Substitutions in a minibinder against an SGNH/GDSL hydrolase

The starting design is an 88-residue minibinder that lays a set of β-strands against an SGNH/GDSL hydrolase family protein from Eubacteriales, or possibly one domain of it.

Target: MLLKPQETLLFTGDSVTDCGRNRPVGSGYAGGLGTAYPAYVCASLSLDYPDQDFNILNTAISGDTTRRLLDRWDSDVLAYQPEVLSILIGINDVWRQFDGPGNPKEFILPGEFEANYQELLRLSRPVCRRILLLTPFFMELHSSDPMRAMVDQYADIVRRLAAENDQYLLVDTQKAFDLLLQKRHYMTLASDRVHPNATGHLLIARCVQHALETAEA

Starting design: MHIVLKPKNFEKFAKAFPVEKLREIFSEAEFSENKEMALFNLKDPETGEVLAKIFAWKNEDGKVYDIDILGNQLGKLDVDENVEVIRA

Binder S32, N34, M37 and L39 cover the target's helical S75, A79 and Y80 and the adjoining loop residue Q81. Binder N41, V50 and K53 gather around target Q6, T8, Q81 and E83. Binder F55, W57 and L70 add nonpolar contact, mainly with target V25, Y80, D53 and N55. All structures and binding effects here come from computation, not measurement. Each step makes one substitution in the running best binder.

Step 1. Q: Does predicted binding get worse or better with M37F? A: Worse, most likely. Binder M37, on strand 3, rests against target A79 and Y80, whereas the phenylalanine variant cannot be placed on the target with confidence. A rigid ring may fit here less easily than a flexible methionine. The starting design remains the running best.

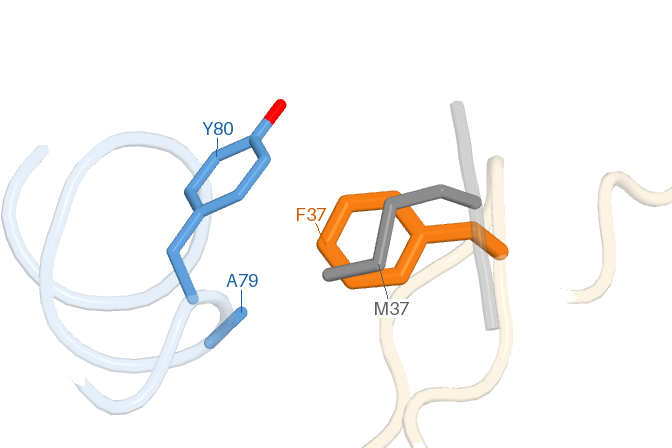
M37F beside target A79 and Y80, with the old side chain gray, the new one orange and target residues blue. Here and below, any dashes link polar atoms that lie close in one sampled model; the discussion ignores those that don't recur across predictions.

Step 2. Q: Does N72Q bring about stronger predicted binding than that of the running best? A: Yes, much stronger. Binder loop residue N72 hydrogen-bonds to target Q6, yet the longer glutamine makes no lasting target contact. Elsewhere, binder V4 settles against target Y29 and binder N41 gains a hydrogen bond to target E83, while binder N34 stops packing on target S75. The benefit may come from this wider adjustment. N72Q is carried forward.

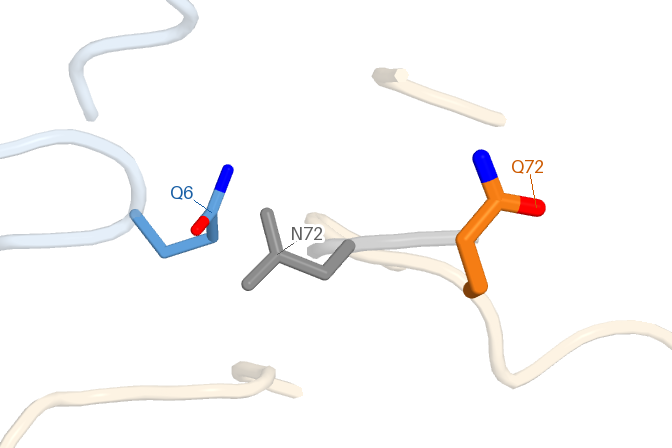
N72Q shown with target Q6.

Step 3. Q: Is D68E predicted to strengthen or weaken binding? A: It is predicted to strengthen it. Binder D68, on strand 5, has no consistent contact with the target. Glutamate carries the same charge one carbon farther out and brushes target S27, Y29 and N55, while binder K53 loses a hydrogen bond to the backbone of target Q81. Extra reach may help, though such faint contacts explain little. D68E joins N72Q in the running best.

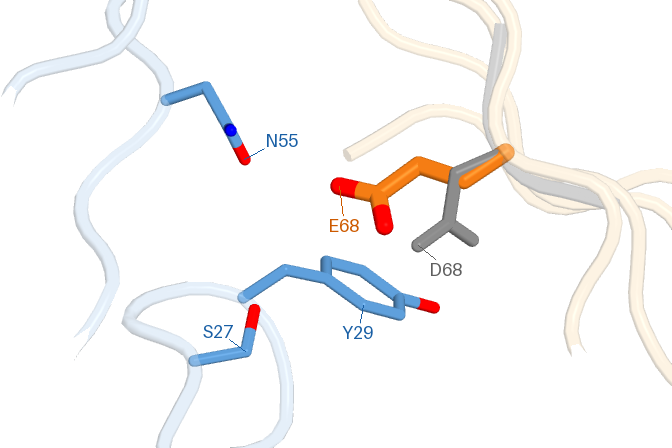
D68E shown with target S27, Y29 and N55.

Step 4. Q: With N34Y, does predicted binding get worse or better? A: Much worse, most likely. Binder N34, on strand 2, hydrogen-bonds to the backbone of target S75 and to target Y80, and it lies against A79. With tyrosine, no reliable bound arrangement emerges. The large ring probably cannot reproduce the close polar fit of a small amide, and N34 stays.

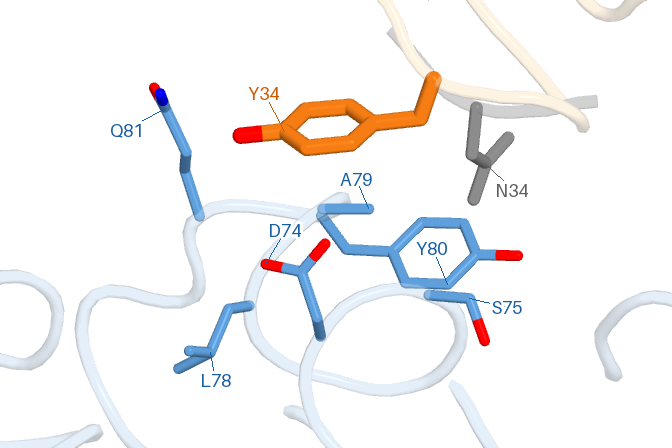
N34Y shown with target D74, S75, L78, A79, Y80 and Q81.

Step 5. Q: Does K53R give stronger modelled binding than the running best? A: No, modelled binding weakens sharply. Binder K53, on strand 4, forms a hydrogen bond with target T8 and a salt bridge with target E83. Arginine keeps both and adds a hydrogen bond to the backbone of target Q6. However, binder N41 and V50 both lose contact with E83, suggesting that the broader charged group disturbs its neighbours. Lysine is retained.

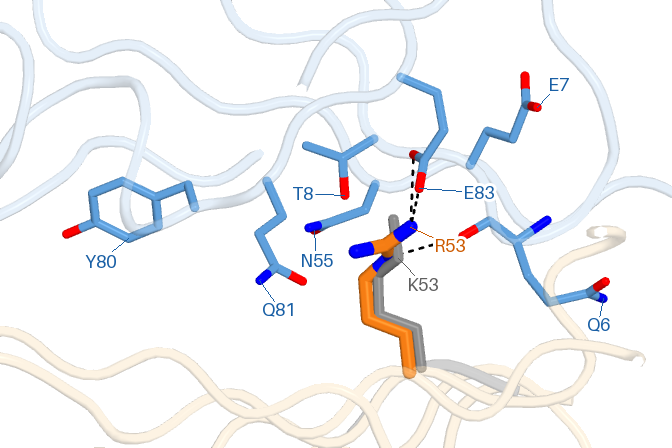
K53R shown with target Q6, E7, T8, N55, Y80, Q81 and E83.

Step 6. Q: Is M37F, now combined with N72Q and D68E, predicted to strengthen or weaken binding? A: It is predicted to weaken it greatly. Phenylalanine lies against target A79 and Y80 as methionine does, but binder N34 and W57 lose their contacts with Y80. Binder F55 trades target N55 for Y80, and binder K53 regains its bond to the target Q81 backbone. The ring seems to unsettle the arrangement around Y80, so M37 stays.

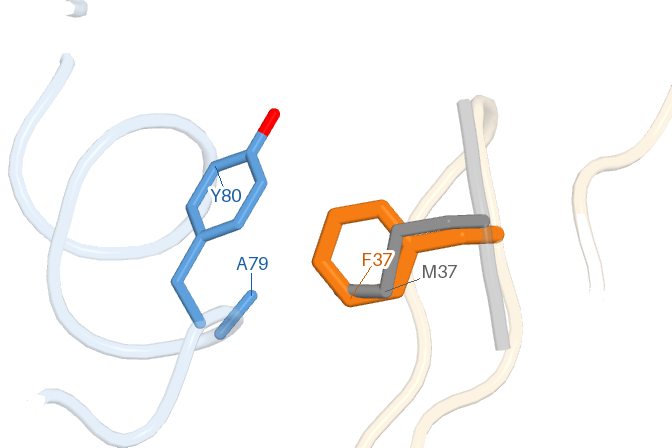
M37F shown with target A79 and Y80.

Step 7. Q: Is binding expected to get worse or better with N34S? A: Worse, most likely. Serine only grazes target S75, A79 and Y80, without the hydrogen bonds of binder N34. It is still polar, but probably too short to bridge the S75 backbone and Y80. The running best is unchanged.

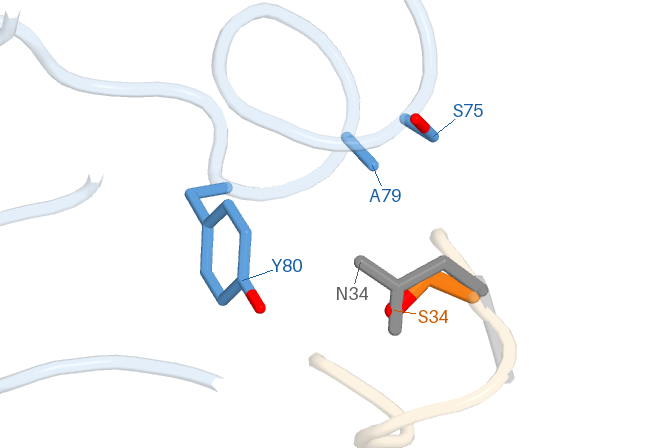
N34S shown with target S75, A79 and Y80.

Step 8. Q: Does E33N bring about stronger predicted binding than that of the running best? A: No, predicted binding weakens greatly. Binder E33, on strand 2, has only a glancing contact with target A79, yet the shorter, neutral asparagine leaves the complex without a dependable placement. The contacts do not account for so large an effect. E33 is kept.

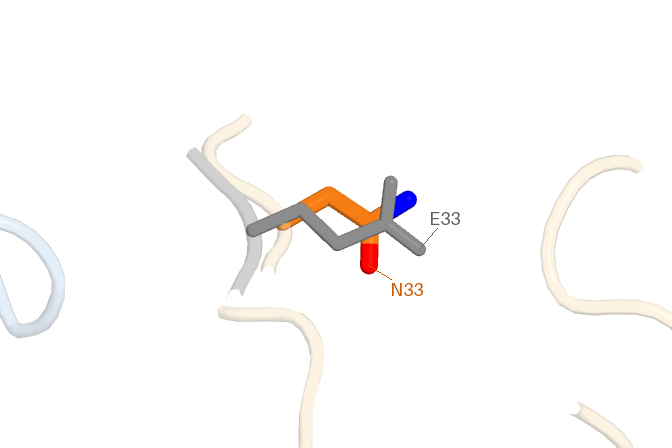
E33N, with the variant laid onto the earlier design's pose and no target residue close enough to be drawn.

Step 9. Q: Is M1R predicted to strengthen or weaken binding? A: It is predicted to weaken it. Binder M1, in the N-terminal loop, hydrogen-bonds to target D53 through its backbone, and arginine does the same. The new positive charge forms no salt bridge with that aspartate, and the unchanged contacts leave the decline unexplained. M1 stays.

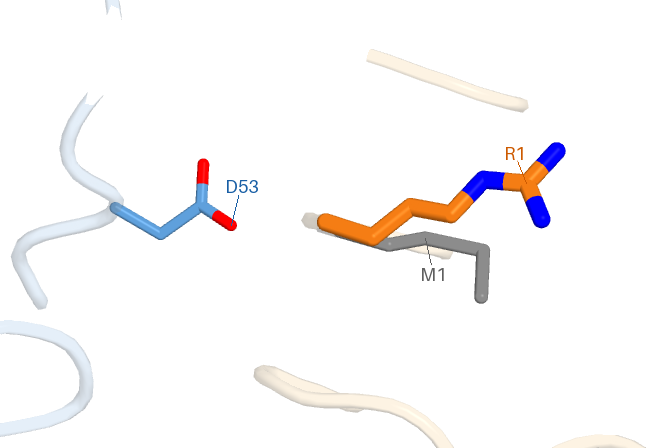
M1R shown with target D53.

Step 10. Q: Does predicted binding get worse or better with V50A? A: Worse, most likely. Binder loop residue V50 sits against target Q6 and E83 and makes a backbone hydrogen bond to Q6. Alanine keeps only the packing on Q6. Binder N41 loses its bond to E83, and binder K53 loses its bond to target T8 while picking up contact with target E7. A lone methyl group may be too small to support this cluster, and valine is retained.

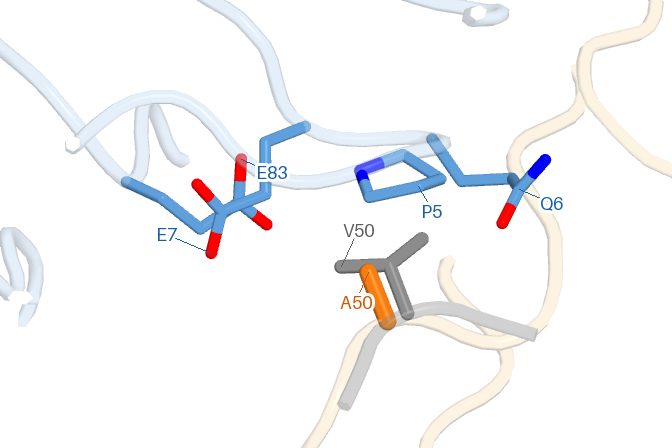
V50A shown with target P5, Q6, E7 and E83.

Step 11. Q: Does L39M give stronger computed binding than the running best? A: No, computed binding is far weaker. Binder L39, on strand 3, nestles against target Y80 and Q81. Methionine does too, and binder K53 regains its hydrogen bond to the Q81 backbone. Branched leucine may fit more snugly, but the contacts themselves do not explain the drop. L39 stays.

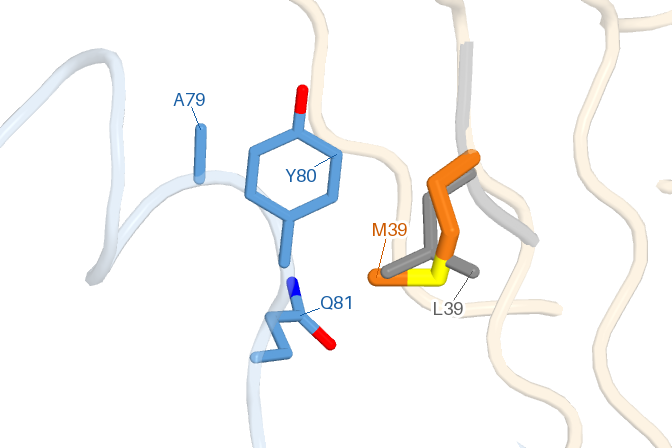
L39M shown with target A79, Y80 and Q81.

Step 12. Q: Is K53N predicted to strengthen or weaken binding? A: It is predicted to weaken it greatly. Asparagine keeps the hydrogen bond to target T8 and adds one to the target Q6 backbone, but it cannot form a salt bridge with target E83. Binder N41 also loses its bond to target Q81. Since arginine fares badly too, lysine's shape probably matters along with its charge. K53 is kept.

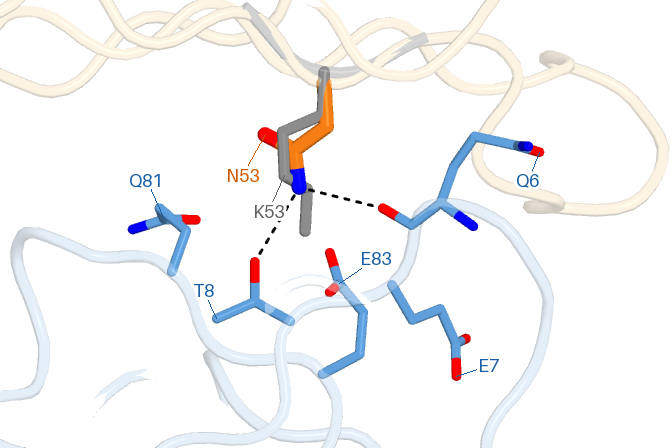
K53N shown with target Q6, E7, T8, Q81 and E83.

Step 13. Q: With N34Q, is binding expected to get worse or better? A: Worse, most likely. Glutamine lies against target S75 and A79 but makes neither of asparagine's hydrogen bonds, and binder E36 bonds to target Y80 instead. The extra carbon appears to put the amide out of position. The running best keeps N34.

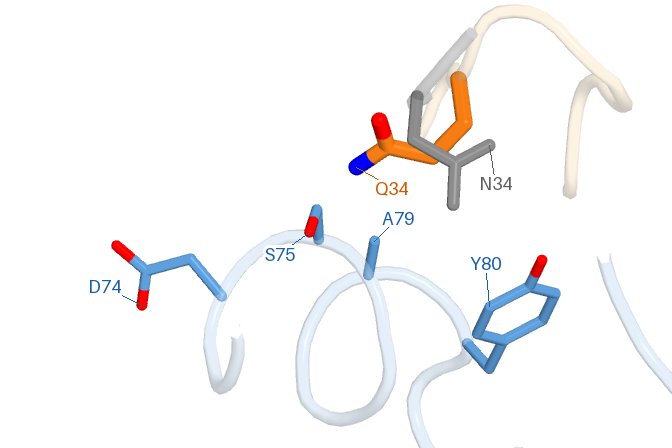
N34Q shown with target D74, S75, A79 and Y80.

Step 14. Q: Does V50I bring about stronger predicted binding than that of the running best? A: No, predicted binding weakens. Isoleucine still presses on target Q6 and E83, but the backbone hydrogen bond to Q6 disappears, as does the bond from binder N41 to E83. Alanine loses these same bonds, which suggests a spot sized for valine. V50 stays.

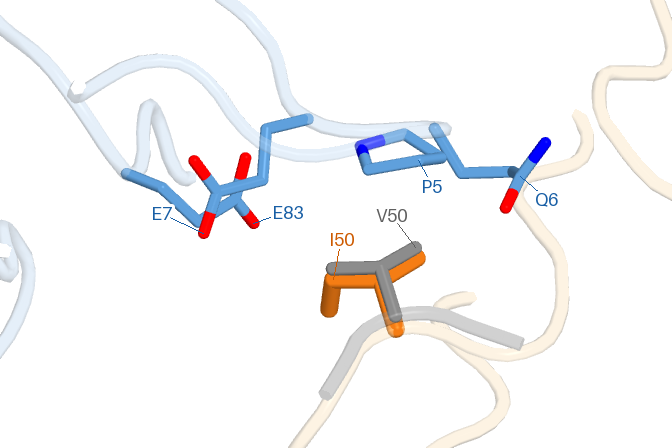
V50I shown with target P5, Q6, E7 and E83.

Step 15. Q: Is N34D predicted to strengthen or weaken binding? A: It is predicted to weaken it greatly. Aspartate only packs against target S75, losing both hydrogen bonds and the contact with target A79. It matches asparagine in size but is negatively charged and cannot donate a side-chain hydrogen bond to a backbone carbonyl. This position seems to need both asparagine's length and its amide, so N34 is retained.

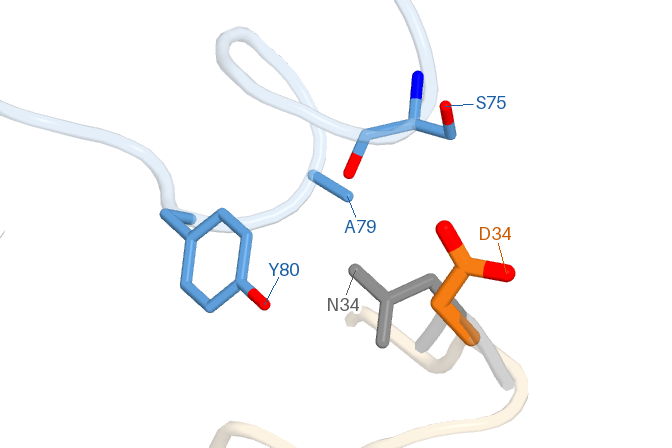
N34D shown with target S75, A79 and Y80.

The best design overall carries D68E/N72Q. It is predicted to bind far better than the starting design, and its interface is modelled with confidence.

Final design: MHIVLKPKNFEKFAKAFPVEKLREIFSEAEFSENKEMALFNLKDPETGEVLAKIFAWKNEDGKVYDIEILGQQLGKLDVDENVEVIRA

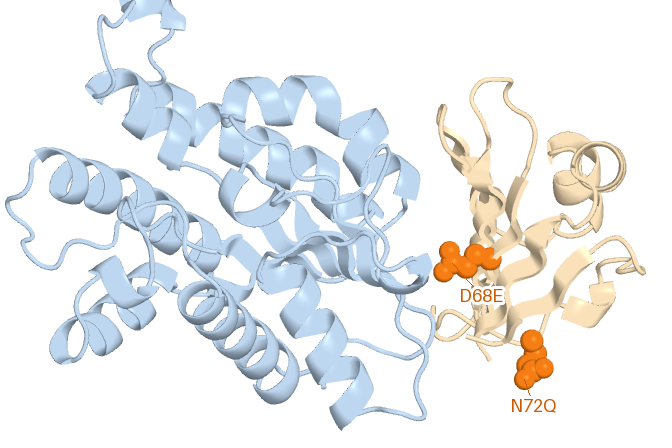
The whole final complex, with the target pale blue, the binder pale orange and the side chains that differ from the start as orange spheres.

Against target S75, A79, Y80 and Q81, the predictions favor a short, neutral amide at binder position 34, flexible methionine at 37 and branched leucine at 39. Against target Q6, T8 and E83, they favor lysine at binder position 53 and valine at 50, with binder N41 bonding to both Q81 and E83. Binder H2, V4, S32, E36, F55, W57 and L70 also contribute to the modelled interface, though no alternatives to them are tested.

At the margins, the predictions favor the longer glutamate at binder position 68 and glutamine at 72, despite little or no direct contact, along with keeping M1 and E33. They argue against aromatic rings at 34 or 37, a negative charge at 34, methionine at 39, and larger or smaller side chains at 34, 50 and 53. In these models, an added hydrogen bond is no reason to accept a substitution that disrupts neighbouring contacts with target Y80, Q81 or E83.